Replacements in a minibinder against the spike base protein RCAP_Rcc01079

The target is a spike base protein of the RCAP_Rcc01079 family, from Alphaproteobacteria.

Target sequence, possibly a single domain: MSVPNKFENYSAGKTDGISKAVEVTPDDDTDLPFVTTGLYLGTSGDIYVDFLGGGQNVPLKGVAAGMWHPLIITRVYATGTTAGDIVAGTA

Starting binder sequence: MSDDDADADTDQTIKAIILNYLNLVRKYRRMLDSGGSSGGADPEEEELIRLVLVRDRDYWIAYARDILSESSDPEVRAIAEELLEILEEIKRRS

A model of the two together, with the target as the first chain:
Amino acid sequence: MSVPNKFENYSAGKTDGISKAVEVTPDDDTDLPFVTTGLYLGTSGDIYVDFLGGGQNVPLKGVAAGMWHPLIITRVYATGTTAGDIVAGTA
Amino acid sequence: MSDDDADADTDQTIKAIILNYLNLVRKYRRMLDSGGSSGGADPEEEELIRLVLVRDRDYWIAYARDILSESSDPEVRAIAEELLEILEEIKRRS
């Protein structure tokens, strides 16, 4: 199901608030090098994450590729993650 | 058959995302209410939260409204309603 998205410009070509980004290798034991303010997937799928100030190892299912998601996370787990070409960005 | 599972997974994913954002917004509101001091909080985390809320506020207001127009899950709706209320309050104060 596609949700109407007034923010296609935000997702499709803008990285407002992103000042640096790194490719992510999902890892069960290692935090990302920074707290993200956005996460990009090249291949859609599931990701398991730790949220800043929130839950740990939280499944996010069926996350779309080709856009920046405004996720504020500290880790992407290898176990369970099926999405690929993941890029972490931060302010 | 799998349509029911996909709907549940989608609802849980949306709930996780908006609940996390709601928790950050609640923290920011407490910072505003205390005059910009959160006592004992990490200043770098505090600045990150402030930056995200200022830059993404209108996006999250729209997202919460879309959830309320589309979701029938009462827990998801309750989270979206509180998120919208707090974000609009913060917008009025800024």
């Amino acid at each position: 199901m596609s949700v109407p998205n007034k923010f296609e410009n935000y997702s499709a070509g803008k990285t407002d608030g992103i000042s640096k980004a790194v490719e992510v290798t999902p890892d069960d034991d290692t935090d990302l090098p920074f707290v993200t303010t956005g996460l990009y997937l090249g291949t859609s799928g599931d990701i398991y994450v730790d949220f800043l100030g929130g839950g740990q190892n939280v499944p996010l299912k069926g996350v779309a590729a080709g856009m920046w998601h405004p996720l504020i996370i500290t880790r992407v787990y290898a176990t369970g993650t099926t999405a690929g070409d993941i890029v972490a960005g931060t302010a | 058959m799998s349509d029911d599972d996909a709907d549940a997974d989608t609802d849980q994913t949306i709930k996780a995302i908006i609940l996390n954002y709601l928790n950050l917004v609640r923290k920011y509101r407490r910072m505003l209410d205390s005059g910009g001091s959160s006592g004992g909080a990490d200043p770098e985390e505090e600045e990150l939260i402030r930056l995200v809320l200022v830059r993404d506020r209108d996006y999250w207001i729209a997202y919460a409204r879309d959830i309320l127009s589309e979701s029938s899950d009462p827990e998801v709706r309750a989270i979206a309603e509180e998120l919208l209320e707090i974000l609009e309050e913060i917008k009025r104060r800024s």

Nothing here is measured in a lab: every structure and every effect on binding is a computed prediction.

Round 1 tries L24I+A62E on the starting binder. L24, in the first helix, rests against target I72, while A62, in the second, has no lasting contact. The pair is predicted to leave affinity as is and is not kept. I24 still meets target I72 and adds L52 and G53, binder N23 also reaches target G53, and E62 stays unengaged. Either hydrophobic isomer seems to suit position 24.

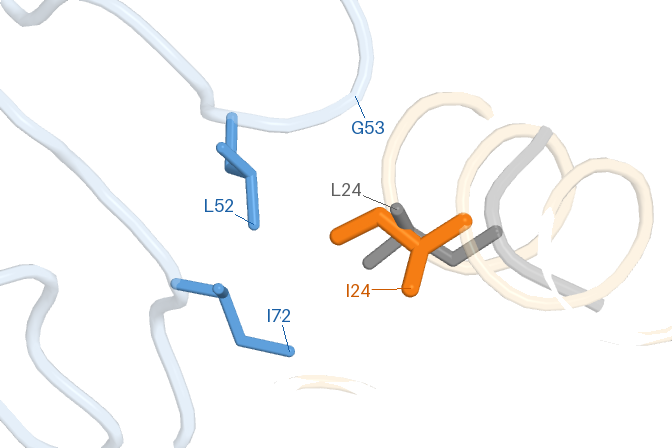
L24I beside target L52, G53 and I72, with the old side chain gray, the new one orange and target residues blue. These views use one predicted model apiece and draw its polar contacts as dashes; the description keeps to bonds found in a majority of the models.

Round 2 tries I17N+D58S. Binder I17 lies against target L71, and D58 has no steady partner. The modelled hold on the target is looser than that of the best design so far, so both are dropped. The binder shifts, N17 only grazes target F51, P70 and L71, and S58 stays unengaged, though binder N23 gains a hydrogen bond to the target G53 backbone. A polar amide probably fits this nonpolar patch poorly, but its effect is not isolated.

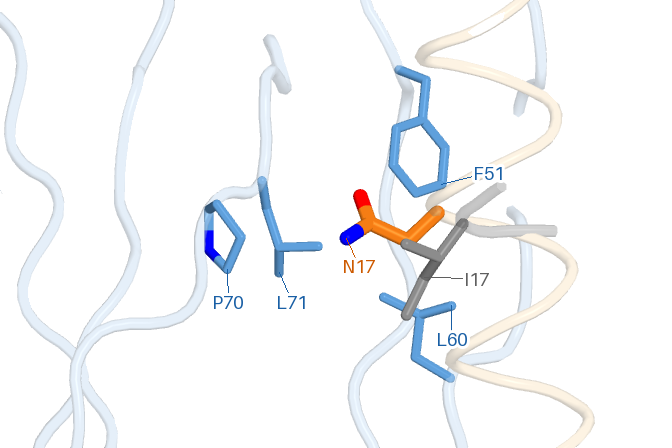
I17N with target F51, L60, P70 and L71.

Round 3 is D7A+T13S. Binder D7 sits in a loop without regular target contact. T13, in the first helix, touches target L60 and hydrogen-bonds to the K61 backbone. The variant is expected to lose affinity and is set aside. S13 keeps the same interactions and A7 makes none, so the contacts do not explain the loss.

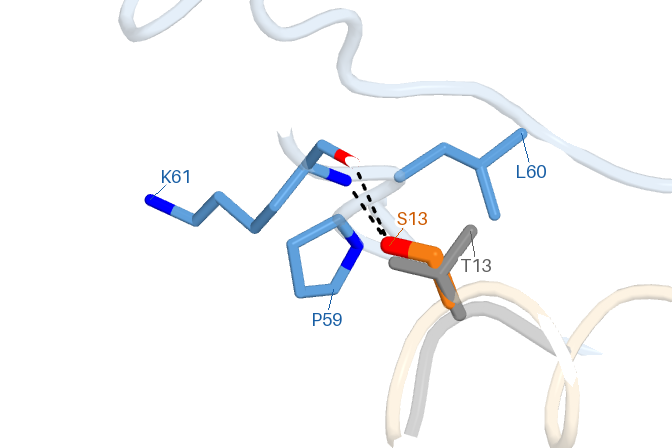
T13S with target P59, L60 and K61.

Round 4 is N20L+D66S. Binder N20 leans on target F51, and D66 has no stable contact. In this binder, the pair sharply reduces predicted binding and is discarded. The model cannot place the binder with confidence, so there are no new contacts to read. Leucine might seem a natural neighbor for phenylalanine, but the site may need the polar amide, or D66S may contribute.

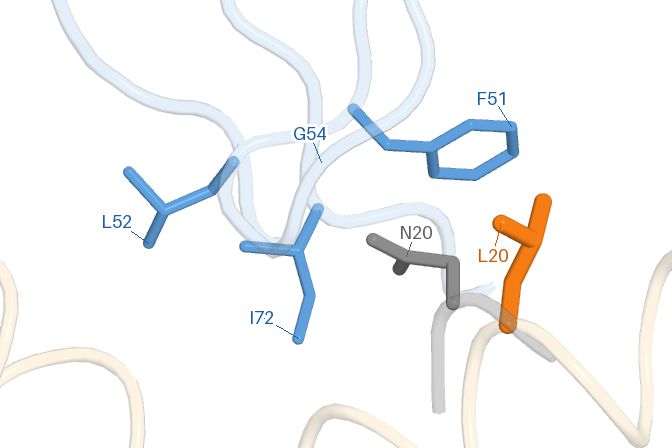
N20L with target F51, L52, G54 and I72.

Round 5 tries N20W+D58V, again changing the binder residue beside target F51 along with one that has no steady partner. Predicted binding shows a large loss relative to the best design so far, and neither replacement stays. Again no reliable arrangement of the complex emerges. Two such losses with different companion replacements suggest that position 20 does not welcome a hydrophobic substitute.

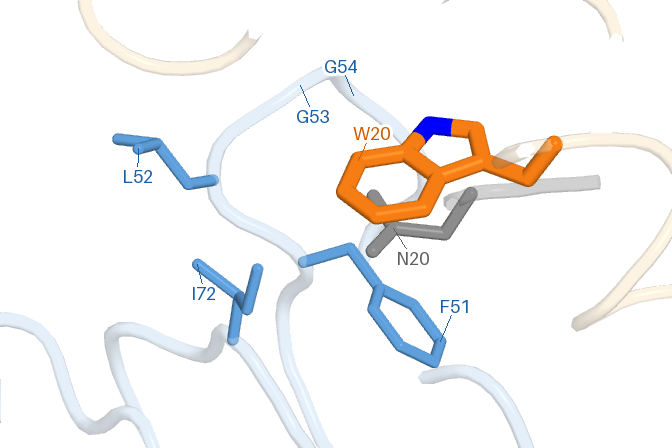
N20W with target F51, L52, G53, G54 and I72.

Round 6 tries T13S+A62S. Binder T13 meets target L60 and the K61 backbone, while A62 is unengaged. Computed affinity stays about as is, and the starting binder remains the best design so far. S13 preserves those interactions and adds target F7, binder D11 forms a salt bridge with target K6, and S62 finds no partner. Serine appears able to stand in for threonine, which casts some suspicion on D7A in round 3.

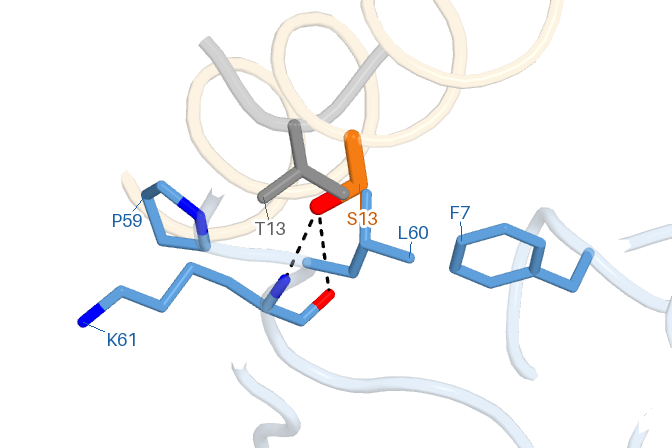
T13S with target F7, P59, L60 and K61.

Round 7 is T13S+E70Q, pairing the same replacement beside target L60 and K61 with one at binder E70, which has no consistent contact. The predicted hold is about as it was, and the pair is not adopted. S13 behaves like threonine, Q70 touches target Y10 and hydrogen-bonds to the N9 backbone, and binder I17 reaches target L60. These extra contacts seem to bring little net benefit.

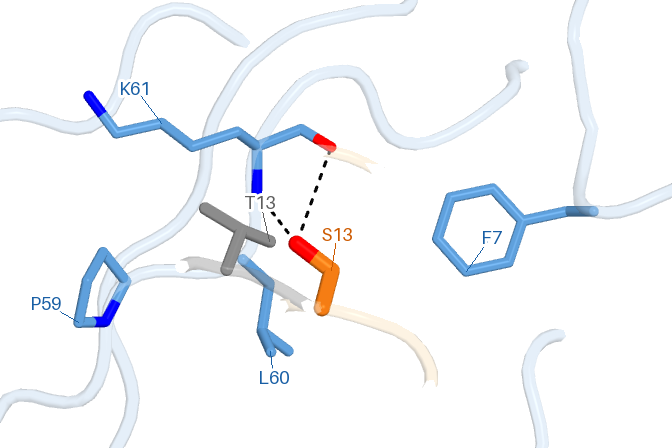
T13S alongside target F7, P59, L60 and K61.

Round 8 is D9E+L51I. Binder D9, in the loop before the first helix, touches target K61, and L51, in the second helix, touches target A91. The variant is expected to gain affinity and becomes the best design so far. E9 still meets target K61 but comes near the like-charged D46, and I51 loses steady contact. Neither obviously explains the gain. The loop may sit more favorably, since binder T10 now touches target K6 and binder D11 forms a salt bridge with it.

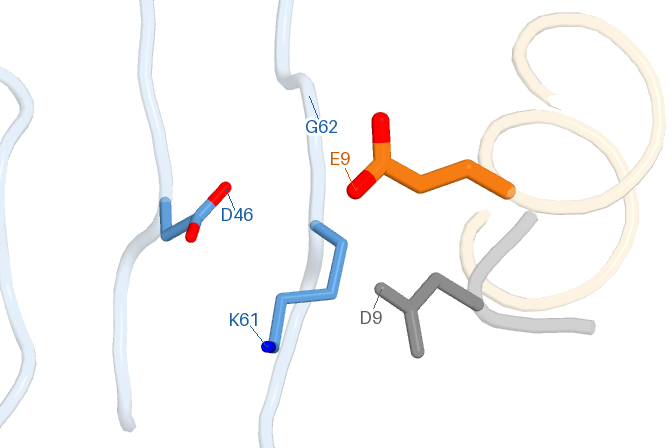
D9E with target D46, K61 and G62.

Round 9 tries E9D+Y59F on this new background. Binder E9 lies by target K61 and D46, and Y59 rests on target P70. The pair does not appreciably alter predicted binding, so E9 and Y59 stay. D9 keeps target K61 without the close approach to D46, and F59 keeps target P70 and adds K14. The tyrosine hydroxyl looks dispensable. Undoing D9E has no evident cost either, though Y59F could mask one.

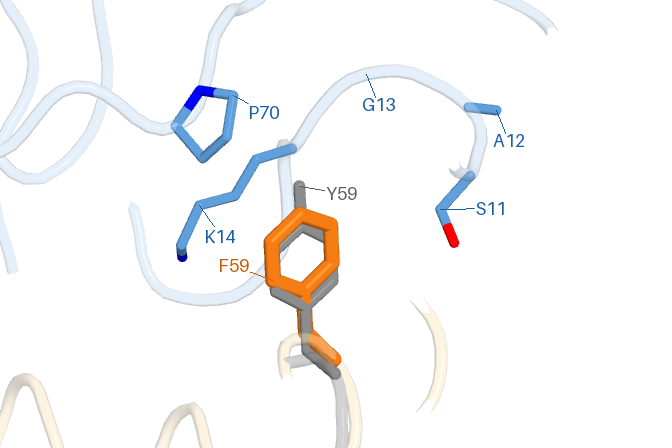
Y59F with target S11, A12, G13, K14 and P70.

Round 10 tries V52A+E70Q. In the best design so far, binder V52 only brushes target T37 and I72, and E70 touches target N9 and Y10. The computed result for binding is parity, and neither is carried forward. A52 loses steady contact, and binder R55 leaves target A91. Q70 keeps its neighbors and adds a hydrogen bond to the target N9 backbone. Either V52 contributes little here or the small changes offset each other.

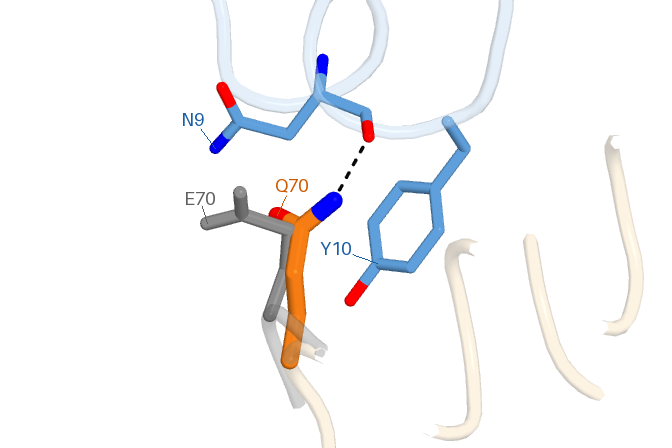
E70Q with target N9 and Y10.

Round 11 is T13W+Y21F. Binder T13 currently touches target F7 and L60 and hydrogen-bonds to the K61 backbone, while Y21 lies against target I72. The pair improves predicted affinity and joins D9E+L51I in the best design so far. W13 spreads across target L60, K61, V63, A64 and H69 and hydrogen-bonds to the G62 backbone, and F21 stays on target I72.

The binder also shifts: its I49 reaches target L52 and its W60 reaches target T37 and I72, while its E9 and T10 give up target K61, K6 and F7. The broad indole ring probably covers surface that threonine cannot, and losing the hydroxyl at 21 may suit a nonpolar neighbor. This round cannot divide the credit.

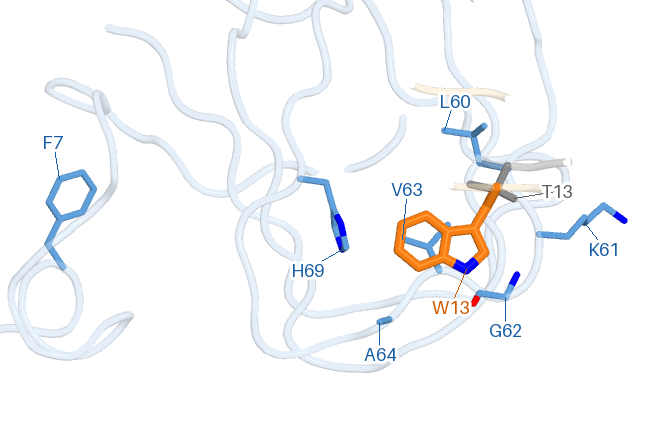
T13W with target F7, L60, K61, G62, V63, A64 and H69.

Round 12, on the updated design, is N20D+D56T. Binder N20 rests on target F51, and D56 skims target T37 and A91. The modelled hold is looser, so the pair is dropped. D20 stays on target F51, T56 settles against target T37, and binder Y59 gains target P70. However, binder W13 loses target K61, and binder W60 loses target T37 and I72. A negative charge beside an aromatic ring may be costly, or T56 may disturb W60.

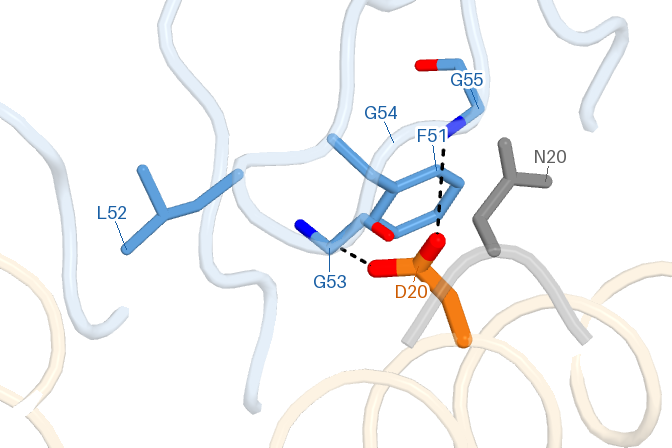
N20D with target F51, L52, G53, G54 and G55.

Round 13 tries N20D+V52I. Binder N20 meets target F51, and V52 now sits against target T37 and I72. The variant is expected to lose a great deal of affinity and is not kept. In a shifted complex, D20 retains target F51 and adds G53, with a hydrogen bond to its backbone, while I52 retains only target I72. Binder L24 and Y59 gain target G53 and P70, but binder I49 loses target L52 and binder W60 loses target T37. The extra bulk at 52 may unseat the second helix, adding to any cost of the charge.

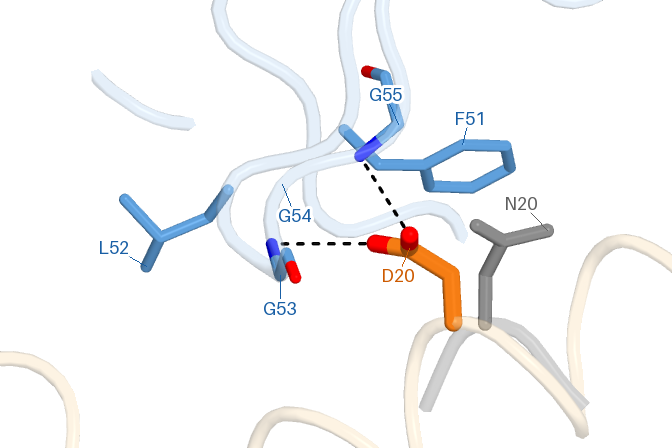
N20D alongside target F51, L52, G53, G54 and G55.

Round 14 tries W13S+N20D. Binder W13 covers target L60, K61, V63, A64 and H69 and bonds to the G62 backbone, and N20 adjoins target F51. Together the replacements greatly reduce predicted binding, and both are discarded. S13 holds only target K61, including a backbone hydrogen bond, and D20 scarcely reaches target F51. As the binder moves, its F21 trades target I72 for P70, its D56 meets target G17, and its L48 and I49 leave target L52. Losing the indole plausibly removes an anchor, though N20D may share the blame.

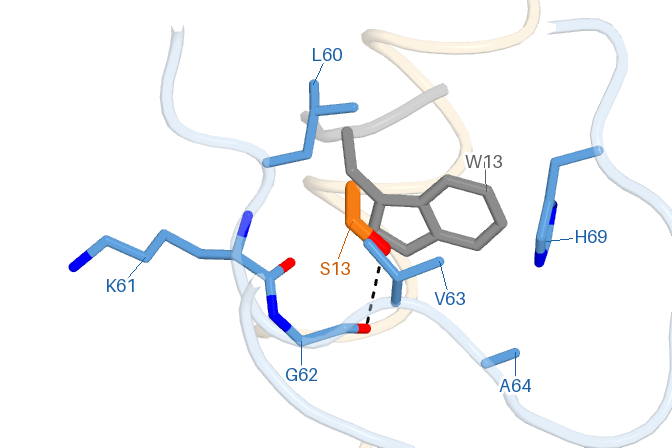
W13S with target L60, K61, G62, V63, A64 and H69.

Round 15 is N20D+F21I, at neighboring binder residues that touch target F51 and I72 respectively. Computed binding shows a large loss against the best design so far, which stands. Both new residues keep those partners, D20 and binder N23 hydrogen-bond to the target G53 backbone, and binder A16 reaches target F51. But the binder shifts, its W13 loses target K61 and the bond to G62, and its I49 loses target L52. The ring at 21 may help position the helix. Every pair containing N20D fares worse, which implicates the charge without isolating it.

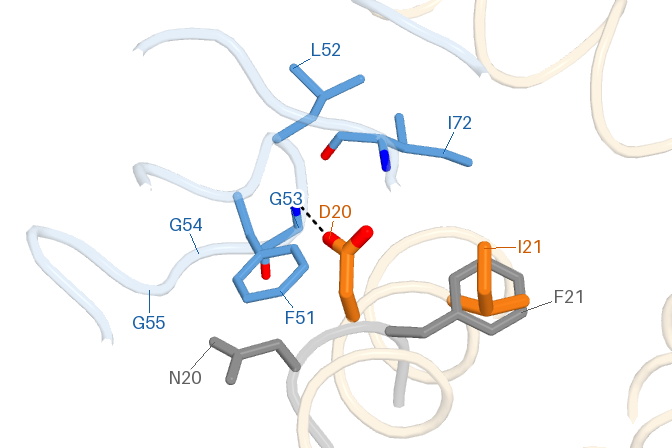
N20D+F21I with target F51, L52, G53, G54, G55 and I72.

Round 16 is W13S+V52I. Binder W13 spans the target patch from L60 to H69, and V52 touches target T37 and I72. The pair strongly weakens predicted affinity and is set aside. S13 hydrogen-bonds to the target K61 and G62 backbone but misses L60, V63, A64 and H69. I52 keeps its partners, yet the binder moves, its L48 and I49 leave target L52, and its W60 leaves target T37. Backbone hydrogen bonds seem a poor substitute for the ring's coverage, although V52I may also contribute.

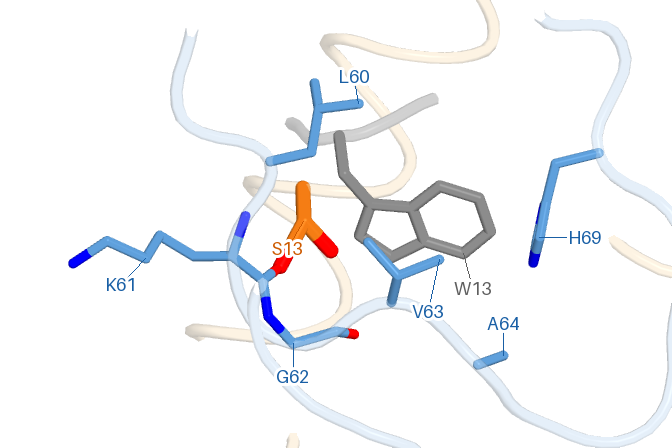
W13S alongside target L60, K61, G62, V63, A64 and H69.

Round 17 tries W13V+I17Y. Binder W13 covers that same patch, and I17, one helical turn along, touches target L60, P70 and L71. The modelled hold is far looser, and neither replacement is kept. V13 retains target L60, K61 and V63 but lacks A64, H69 and the bond to G62. Y17 keeps target P70 and L71 and trades L60 for F51. Valine is probably too small to do tryptophan's work, and tyrosine may crowd its site.

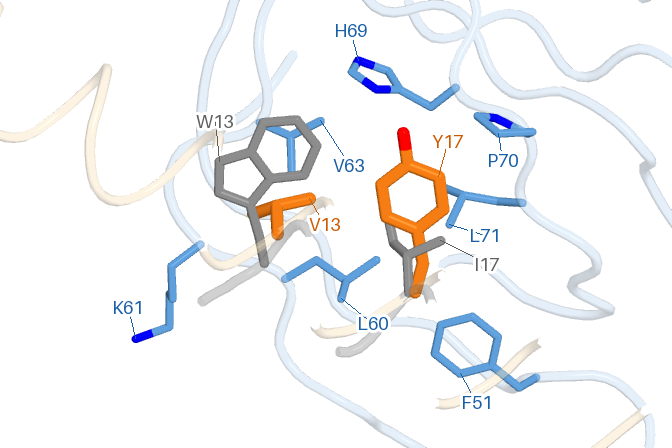
W13V+I17Y with target F51, L60, K61, V63, H69, P70 and L71.

The best design overall comes from round 11 and carries D9E+T13W+Y21F+L51I. It is predicted to bind far better than the starting binder, with a confidently modelled interface.

Final binder sequence: MSDDDADAETDQWIKAIILNFLNLVRKYRRMLDSGGSSGGADPEEEELIRIVLVRDRDYWIAYARDILSESSDPEVRAIAEELLEILEEIKRRS

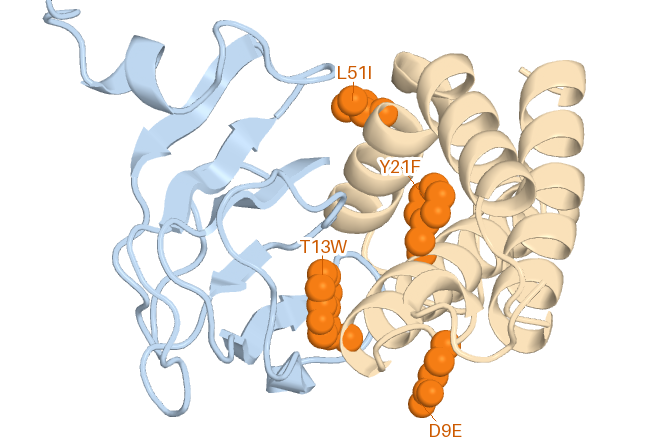
The whole final complex, with the target pale blue, the binder pale orange and side chains that differ from the start as orange spheres.

The predictions favor a largely hydrophobic face built from both helices. On the first, they favor tryptophan at 13, covering target L60, K61, V63, A64 and H69 and bonding to the G62 backbone. They favor isoleucine at 17 against target L60, P70 and L71, neutral asparagine at 20 beside target F51, an aromatic ring at 21 on target I72, and leucine or isoleucine at 24 by target L52 and I72. On the second helix, binder L48 and I49 meet target L52, V52 and W60 meet target T37 and I72, W60 and Y63 meet target P70, and R55 meets target A91.

Because the replacements come in pairs, each caution is an inference. The predictions disfavor shrinking W13, putting asparagine or tyrosine at 17, making 20 hydrophobic or acidic, replacing the ring at 21 with isoleucine, and enlarging V52. Added hydrogen bonds at the edge of the interface bring no evident gain, and the favored design is the one that keeps both helices seated on the target's nonpolar surface.